Engineer: The target is a phosphoribosyltransferase domain-containing protein from Fodinibius: MSSGSELVLMNRERILRSLNRMAHEIAEHNVNDASIDLFGINDRGYAVADALENLLTPICNDEVQLFQLPLKEKKPQDALEDIKLRDNHYPVIVDDVIFSGKTMFEALKIISSYINPLEIHTAVLIDRGHRKFPIKAEFYGMELPTKLDEHVSVVVEEQQLENVKLTKYA

The starting binder is a nanobody, numbered sequentially along its chain: QVQLQESGGGLVQPGGSLRLSCAASGSTSRIFFVGWYRQAPGKQREPVAISFNGGFSGYAEPVKGRFTISRDNAQNKVYLQMNSLKPEDTAVYYCWLWNPRGGSDSWGQGTQVTVSS

Computed backbone of the complex, before any changes:
Amino acid sequence: MSSGSELVLMNRERILRSLNRMAHEIAEHNVNDASIDLFGINDRGYAVADALENLLTPICNDEVQLFQLPLKEKKPQDALEDIKLRDNHYPVIVDDVIFSGKTMFEALKIISSYINPLEIHTAVLIDRGHRKFPIKAEFYGMELPTKLDEHVSVVVEEQQLENVKLTKYA
Amino acid sequence: QVQLQESGGGLVQPGGSLRLSCAASGSTSRIFFVGWYRQAPGKQREPVAISFNGGFSGYAEPVKGRFTISRDNAQNKVYLQMNSLKPEDTAVYYCWLWNPRGGSDSWGQGTQVTVSS
């Protein structure tokens, strides 16, 4: 239903290959073989995290858990109240796209406040650059520096990642 | 809860270097955020560099490649090495710590950095 000029940057197969590489990178950096806890930001971050969970589960020595952090809600920390985490855990905050870094910065503060981890990591499918908030995307699928009049959309249909589109506004 | 004291500001010529230091006292949780913000005259305070004690260091785009944040956890000190300074780097630089326990910010009193042109 969207209108405007669009370019498909990644089809589903390319997304899955990028996520598979990211999954292996995450598993390699988890040197203590901790339980991996994926926190997907909102609906699209959750879809990326779900895909990563599926790819991580067969290659990790310990369990992989999937949670959602709904930053668009009034009290997103409420989603964290009843979760149970292992003492030896590897938390990764997951989003579809990072741009200024503001959203990831807010998520980092909420999660670190609530679960008090020893370490915390970040993963995104697309890194657009142009940081205002000094947040590093430690694991990324594609680095794609875009112009300010360009928009990157990760298309999710029925909780499946379908493609990545670039839209340019006229 | 946590008290921060900056030092190392001053006047420097364009292209020069300065090293800011921040001494921290008080207790934090296992993971906490330390960093530097700056405020130029007439502008909003903006983040410059952040470090996690168990993770990465990150930089805002205007300073990336020129500034380096580092930490000495044994002495509870945070540093900002500023190289290739430009007149637009002129600002008051604030040490910042965010303690996940209680979700609170701590700020230093600031140190002036002036890059003359």

Where does it sit?

Analyst: Its CDRs cover the target's helical Phe105, Leu108, Lys109 and Ser112 and the loops around Ile120 and Ile135. Its framework reaches target Arg131, Phe133 and Pro134. All structures and binding outcomes here are computed, not measured.

Engineer: Rate alanine in place of CDR1's Arg30, which rests on target Leu118: helps, hurts, or neutral?

Analyst: Neutral, by prediction, so the starting design stays. Ala30 has no lasting contact, and binder Ile31 leaves target Pro117, suggesting these contacts are dispensable.

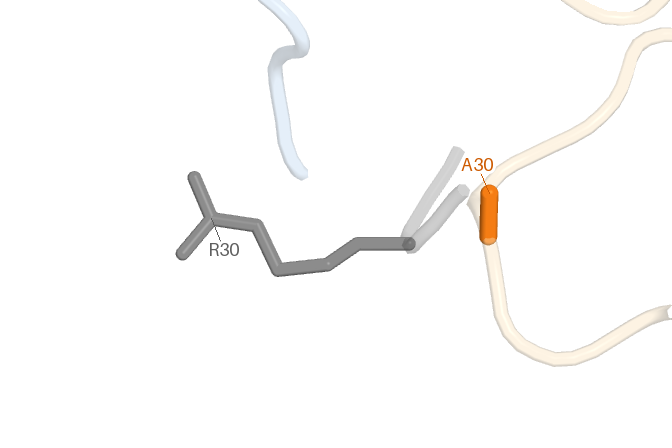
Alanine (orange) in place of Arg30 (gray), with no target residue (blue in other close-ups) near enough to draw. Only one of the repeated predictions is pictured each time, with dashes for its possible hydrogen bonds; only those that persist from model to model count as bonds in the text.

Engineer: CDR2's Gly55 has no stable target contact. Would skipping valine in its place mean missing a better binder?

Analyst: No, drop it; predicted binding declines sharply. No reliable pose emerges. Perhaps this loop needs glycine's small size or flexibility.

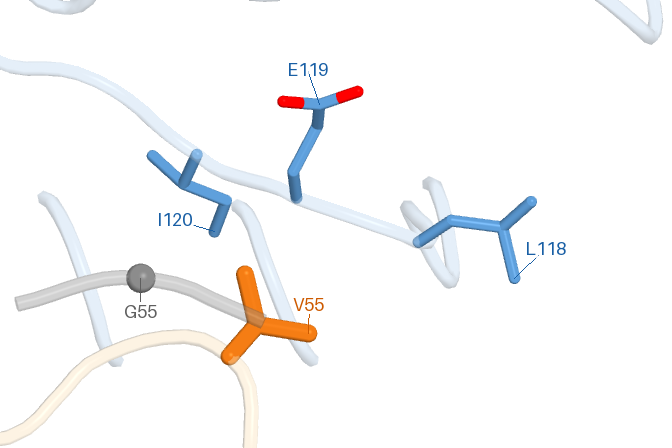
Valine in place of Gly55, with target Leu118, Glu119 and Ile120.

Engineer: Binder Ile31 lies against target Pro117, Glu119 and Ile120, while CDR2's Gly58 grazes target Pro134. Might arginine in place of Ile31, with phenylalanine in place of Gly58, bind more poorly?

Analyst: Yes, far poorer binding is expected, with no dependable pose. Burying a charge or adding bulk could be responsible; this trial cannot separate them.

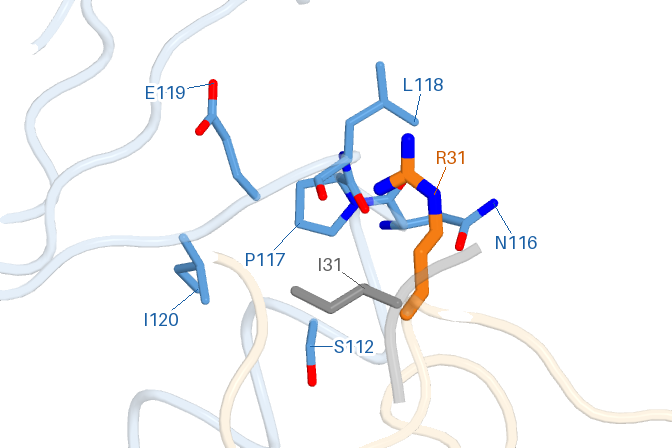
Arginine in place of Ile31, overlaid on the earlier pose, with target Pro117, Glu119 and Ile120.

Engineer: CDR1's Ser29 brushes target Asn116, and CDR2's Phe52 leans on target Leu108. Would aspartate in place of Ser29, plus leucine in place of Phe52, disrupt binding?

Analyst: No, they greatly enhance predicted binding, and both enter the current lead. Asp29 makes no steady contact, while Leu52 settles against target Ile120. A smaller hydrophobic side chain may fit better, though neither swap is isolated here.

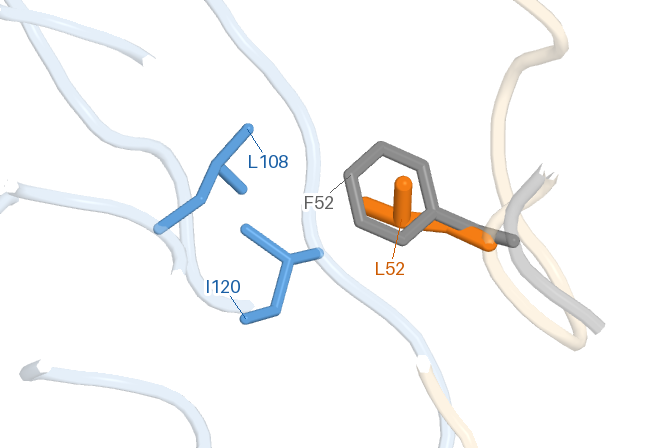
Leucine in place of Phe52, with target Leu108 and Ile120.

Engineer: Binder Arg30 now skims target Asn116 and Pro117; CDR2's Gly54 skims target Leu118, Glu119 and His121. Lysine in place of Arg30 with threonine in place of Gly54: good idea or bad?

Analyst: Bad idea; modelled binding drops steeply, and the pose is uncertain. Lysine preserves the charge, so threonine's added bulk is the likelier, unproven cause.

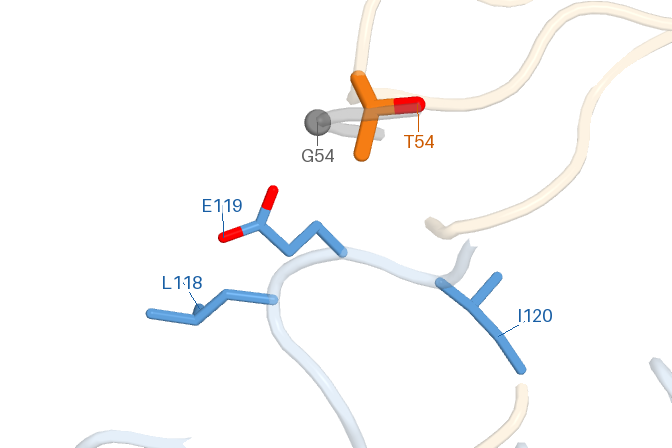
Threonine in place of Gly54, with target Leu118, Glu119 and Ile120.

Engineer: CDR1's Phe32 nestles against target Ser112, Pro117 and Ile120; CDR2's Asn53 just reaches target Leu118. Rate arginine in place of Phe32 with histidine in place of Asn53.

Analyst: The pair is predicted to hurt badly, leaving no convincing pose. Charge may suit that largely nonpolar patch poorly, but histidine could also contribute.

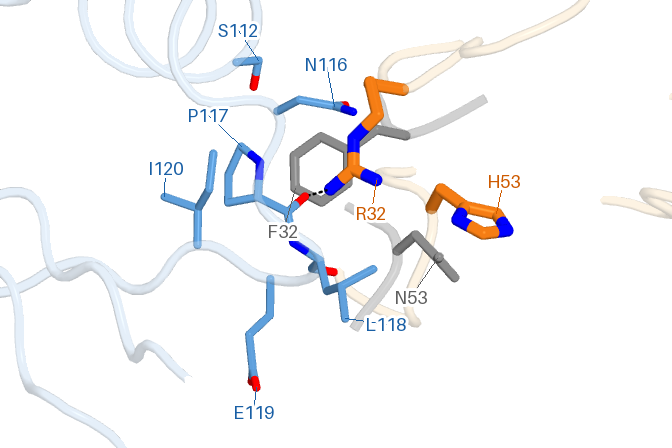
Arginine in place of Phe32 and histidine in place of Asn53, with target Ser112, Pro117, Leu118 and Ile120.

Engineer: Binder Gly54 borders the target's Leu118 loop, and binder Tyr59 lightly touches target Arg131 and Pro134. Would passing over asparagine in place of Gly54, with phenylalanine in place of Tyr59, forfeit a better binder?

Analyst: No; computed binding falls far below the current lead's, without a settled pose. Position 59 loses only a hydroxyl, so suspicion again falls on replacing glycine.

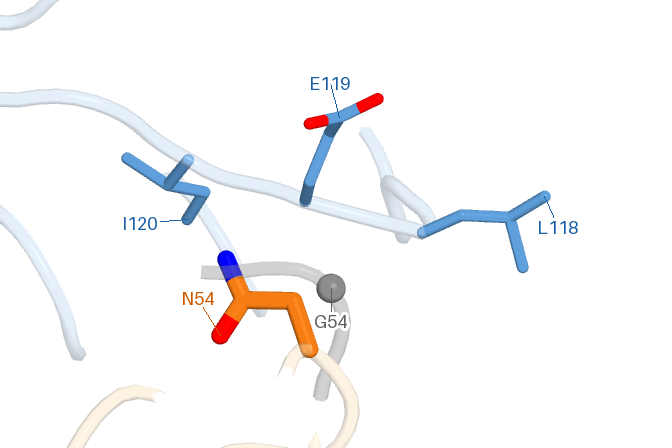
Asparagine in place of Gly54, with target Leu118, Glu119 and Ile120.

Engineer: Binder Phe32 covers the target's Pro117 patch, and neighbouring Phe33 meets target Phe105, Leu108 and Lys109. Might leucine in place of Phe32, with tryptophan in place of Phe33, weaken binding?

Analyst: Yes, much weaker binding is expected, and placement is unreliable. Leucine may underfill one site, or tryptophan overcrowd the other.

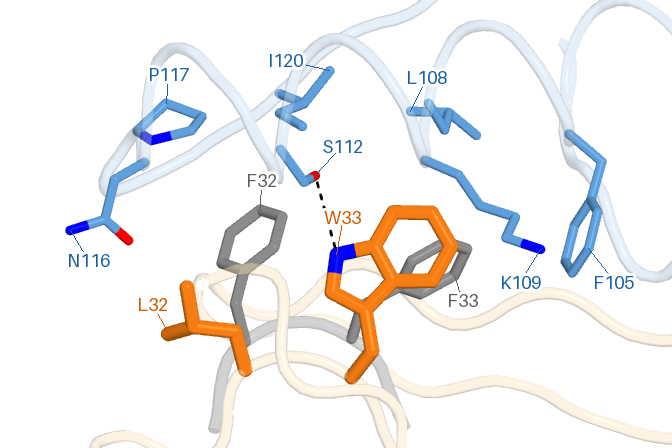
Leucine in place of Phe32 and tryptophan in place of Phe33, with target Phe105, Leu108, Ser112 and Pro117.

Engineer: Binder Gly58 grazes target Pro134 and Lys136. Would phenylalanine in place of Gly58, alone, disrupt binding?

Analyst: Yes, predicted binding is severely disrupted. No credible pose remains, suggesting there is no room for a ring. This swap could account for its earlier pairing's loss, leaving arginine at 31 unjudged.

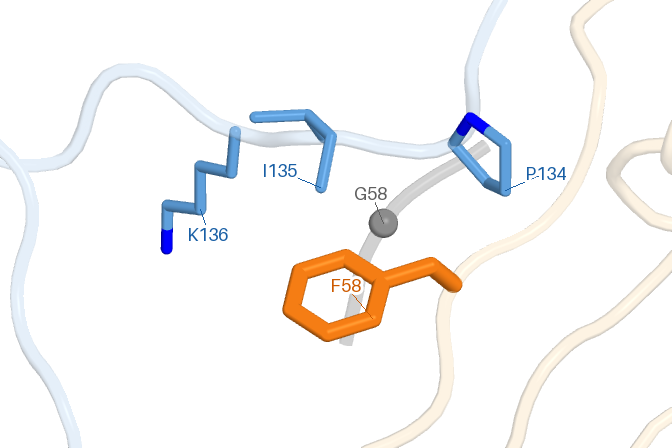
Phenylalanine in place of Gly58, with target Pro134, Ile135 and Lys136.

Engineer: Binder Gly55 brushes target Ile120, while CDR2's Phe56 presses on target Leu108, Ile135, Lys136 and Glu138. Arginine in place of each: good idea or bad?

Analyst: Bad idea; predicted affinity plunges. Arg55 forms a salt bridge with target Glu119. Arg56 forms another with target Glu138 and hydrogen-bonds to target Thr122 and the Ile120 backbone. These polar gains apparently cannot repay losing the ring, the glycine, or both.

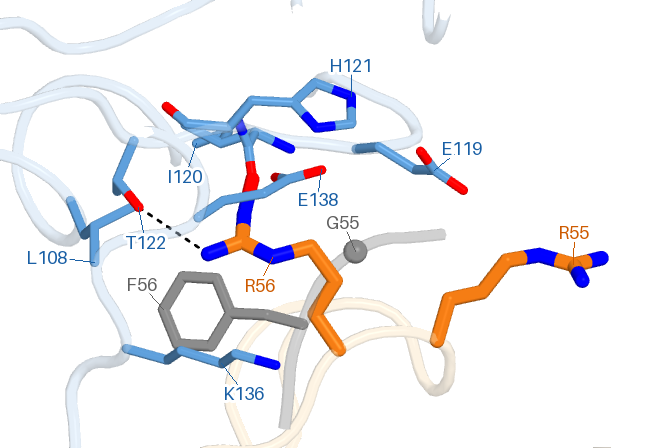
Arginines in place of Gly55 and Phe56, with target Glu119, Ile120, Thr122 and Glu138.

Engineer: Binder Asn53 and Gly55 barely reach target Leu118 and Ile120, respectively. Rate glycine in place of Asn53 with aspartate in place of Gly55.

Analyst: They hurt greatly in the prediction, giving no clear pose. Every replacement of Gly55 so far accompanies a loss, whatever its charge, suggesting shape matters, though losing Asn53 may contribute.

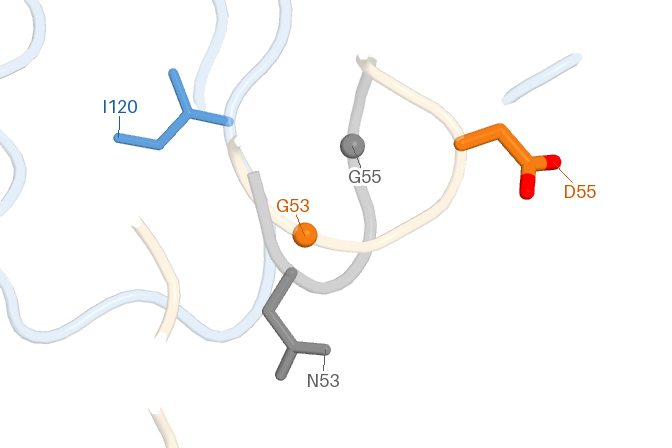
Glycine in place of Asn53 and aspartate in place of Gly55, overlaid on the earlier pose, with target Ile120.

Engineer: Binder Gly54 still skims target Leu118, Glu119 and His121. Would omitting serine in place of Gly54 mean missing a better binder?

Analyst: No, expected binding declines steeply, with no trustworthy pose. Even a small side chain is costly, so the loop may need backbone angles that favor glycine.

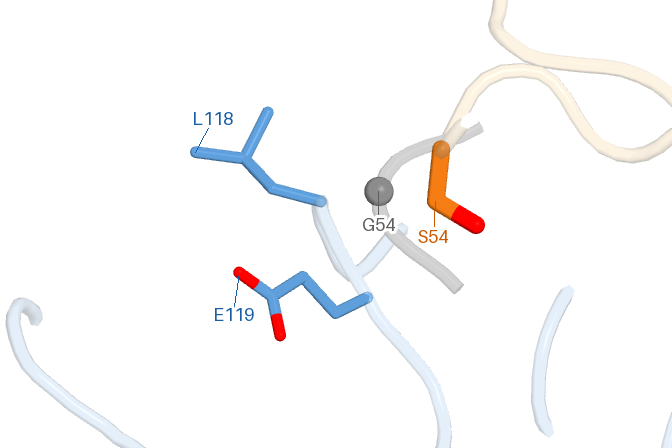
Serine in place of Gly54, with target Leu118 and Glu119.

Engineer: CDR3's Gly103 only brushes target Ser113. Might leucine in place of Gly103 bind more poorly?

Analyst: No; it is predicted to bind better and joins the current lead. Leu103 rests against target Tyr114. That added hydrophobic contact plausibly outweighs binder Phe56 slipping off target Leu108.

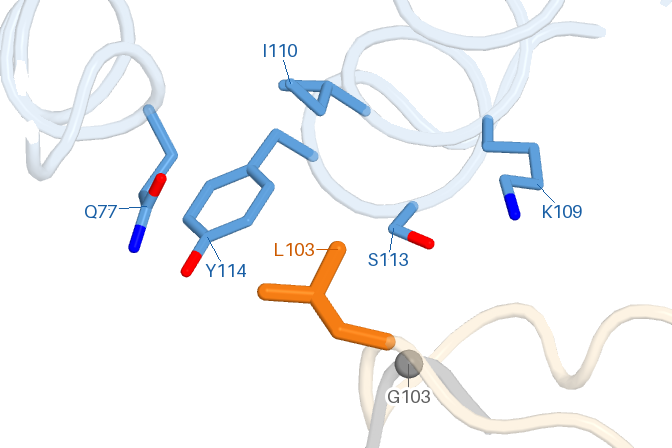
Leucine in place of Gly103, with target Ser113 and Tyr114.

Engineer: Binder Leu52 now sits against target Leu108. Would phenylalanine in place of Leu52 disrupt binding?

Analyst: Yes, modelled binding suffers greatly, so leucine stays. Phe52 finds no steady contact, binder Phe33 loses target Phe105, and binder Phe56 loses target Thr122 and Ile135. The ring seems to displace its neighbours, supporting leucine's role in the earlier paired gain.

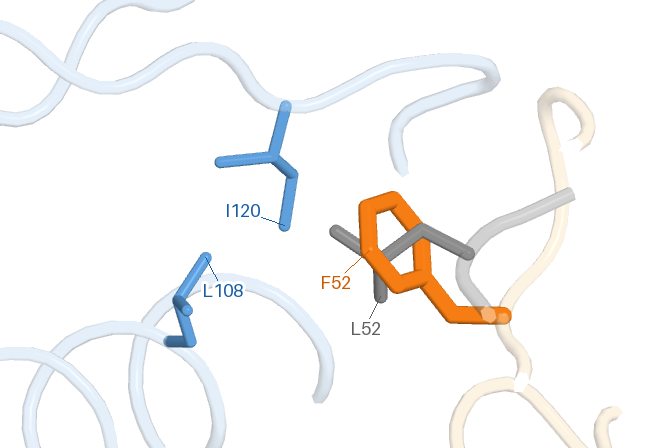
Phenylalanine in place of Leu52, with target Leu108 and Ile120.

Engineer: Binder Phe33 contacts target Phe105, Leu108 and Lys109; CDR3's Pro100 grazes target Ser112 and Ser113. Isoleucine in place of Phe33 with glutamate in place of Pro100: good idea or bad?

Analyst: Good idea; predicted affinity rises, and both are kept. Ile33 retains only target Leu108. Glu100 lies against both serines, with a backbone hydrogen bond to Ser113. Removing proline may let CDR3 settle closer, but either swap could drive the gain.

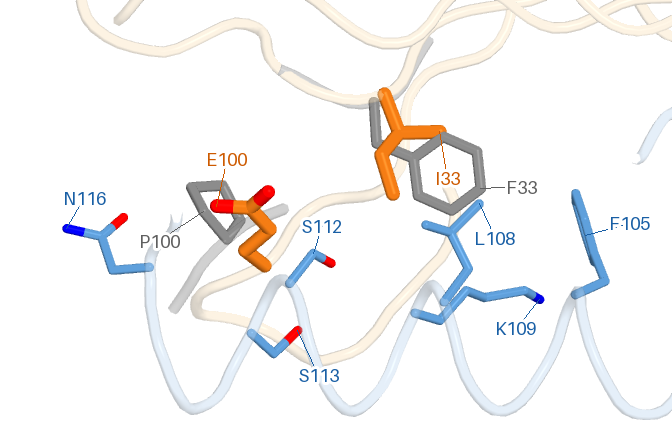
Isoleucine in place of Phe33 and glutamate in place of Pro100, with target Leu108, Ser112 and Ser113.

Engineer: Which design is best overall?

Analyst: The one carrying Asp29, Ile33, Leu52, Glu100 and Leu103, predicted to bind far better than the start, with a confidently modelled interface: QVQLQESGGGLVQPGGSLRLSCAASGSTDRIFIVGWYRQAPGKQREPVAISLNGGFSGYAEPVKGRFTISRDNAQNKVYLQMNSLKPEDTAVYYCWLWNERGLSDSWGQGTQVTVSS

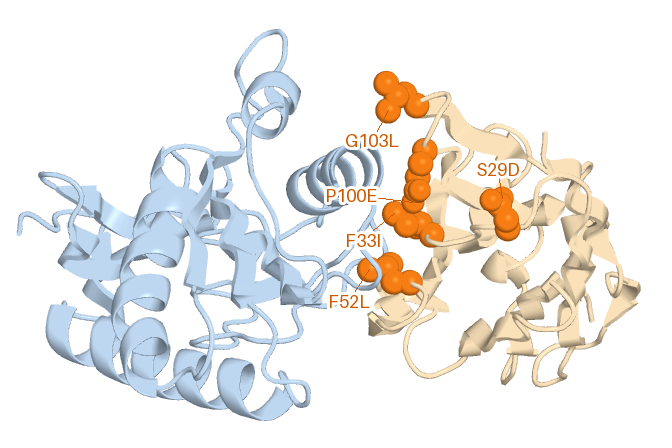
The final complex, target pale blue and binder pale orange, with changed side chains as orange spheres.

Engineer: What does this target want from a binder?

Analyst: The predictions favor well-fitted hydrophobic side chains along its helix: binder Ile33 and Leu52 on target Leu108, binder Ile50 and Trp96 on target Phe105, and binder Leu103 on target Tyr114. Binder Trp98 and Glu100 add hydrogen bonds to target Ser113.

Over the loops, they favor keeping aromatics: binder Phe32 across target Pro117 through Ile120, and binder Phe56 against target Ile135, Lys136 and Glu138. The framework contributes too, with Pro47 on target Phe133 and Pro134, and Glu61 pairing backbones with target Arg131.

In the binder, they disfavor replacing Gly54 or Gly55 and putting phenylalanine at 52 or 58. Trading Phe32 or Phe56 for arginine also looks unfavorable, although that evidence comes only from paired swaps.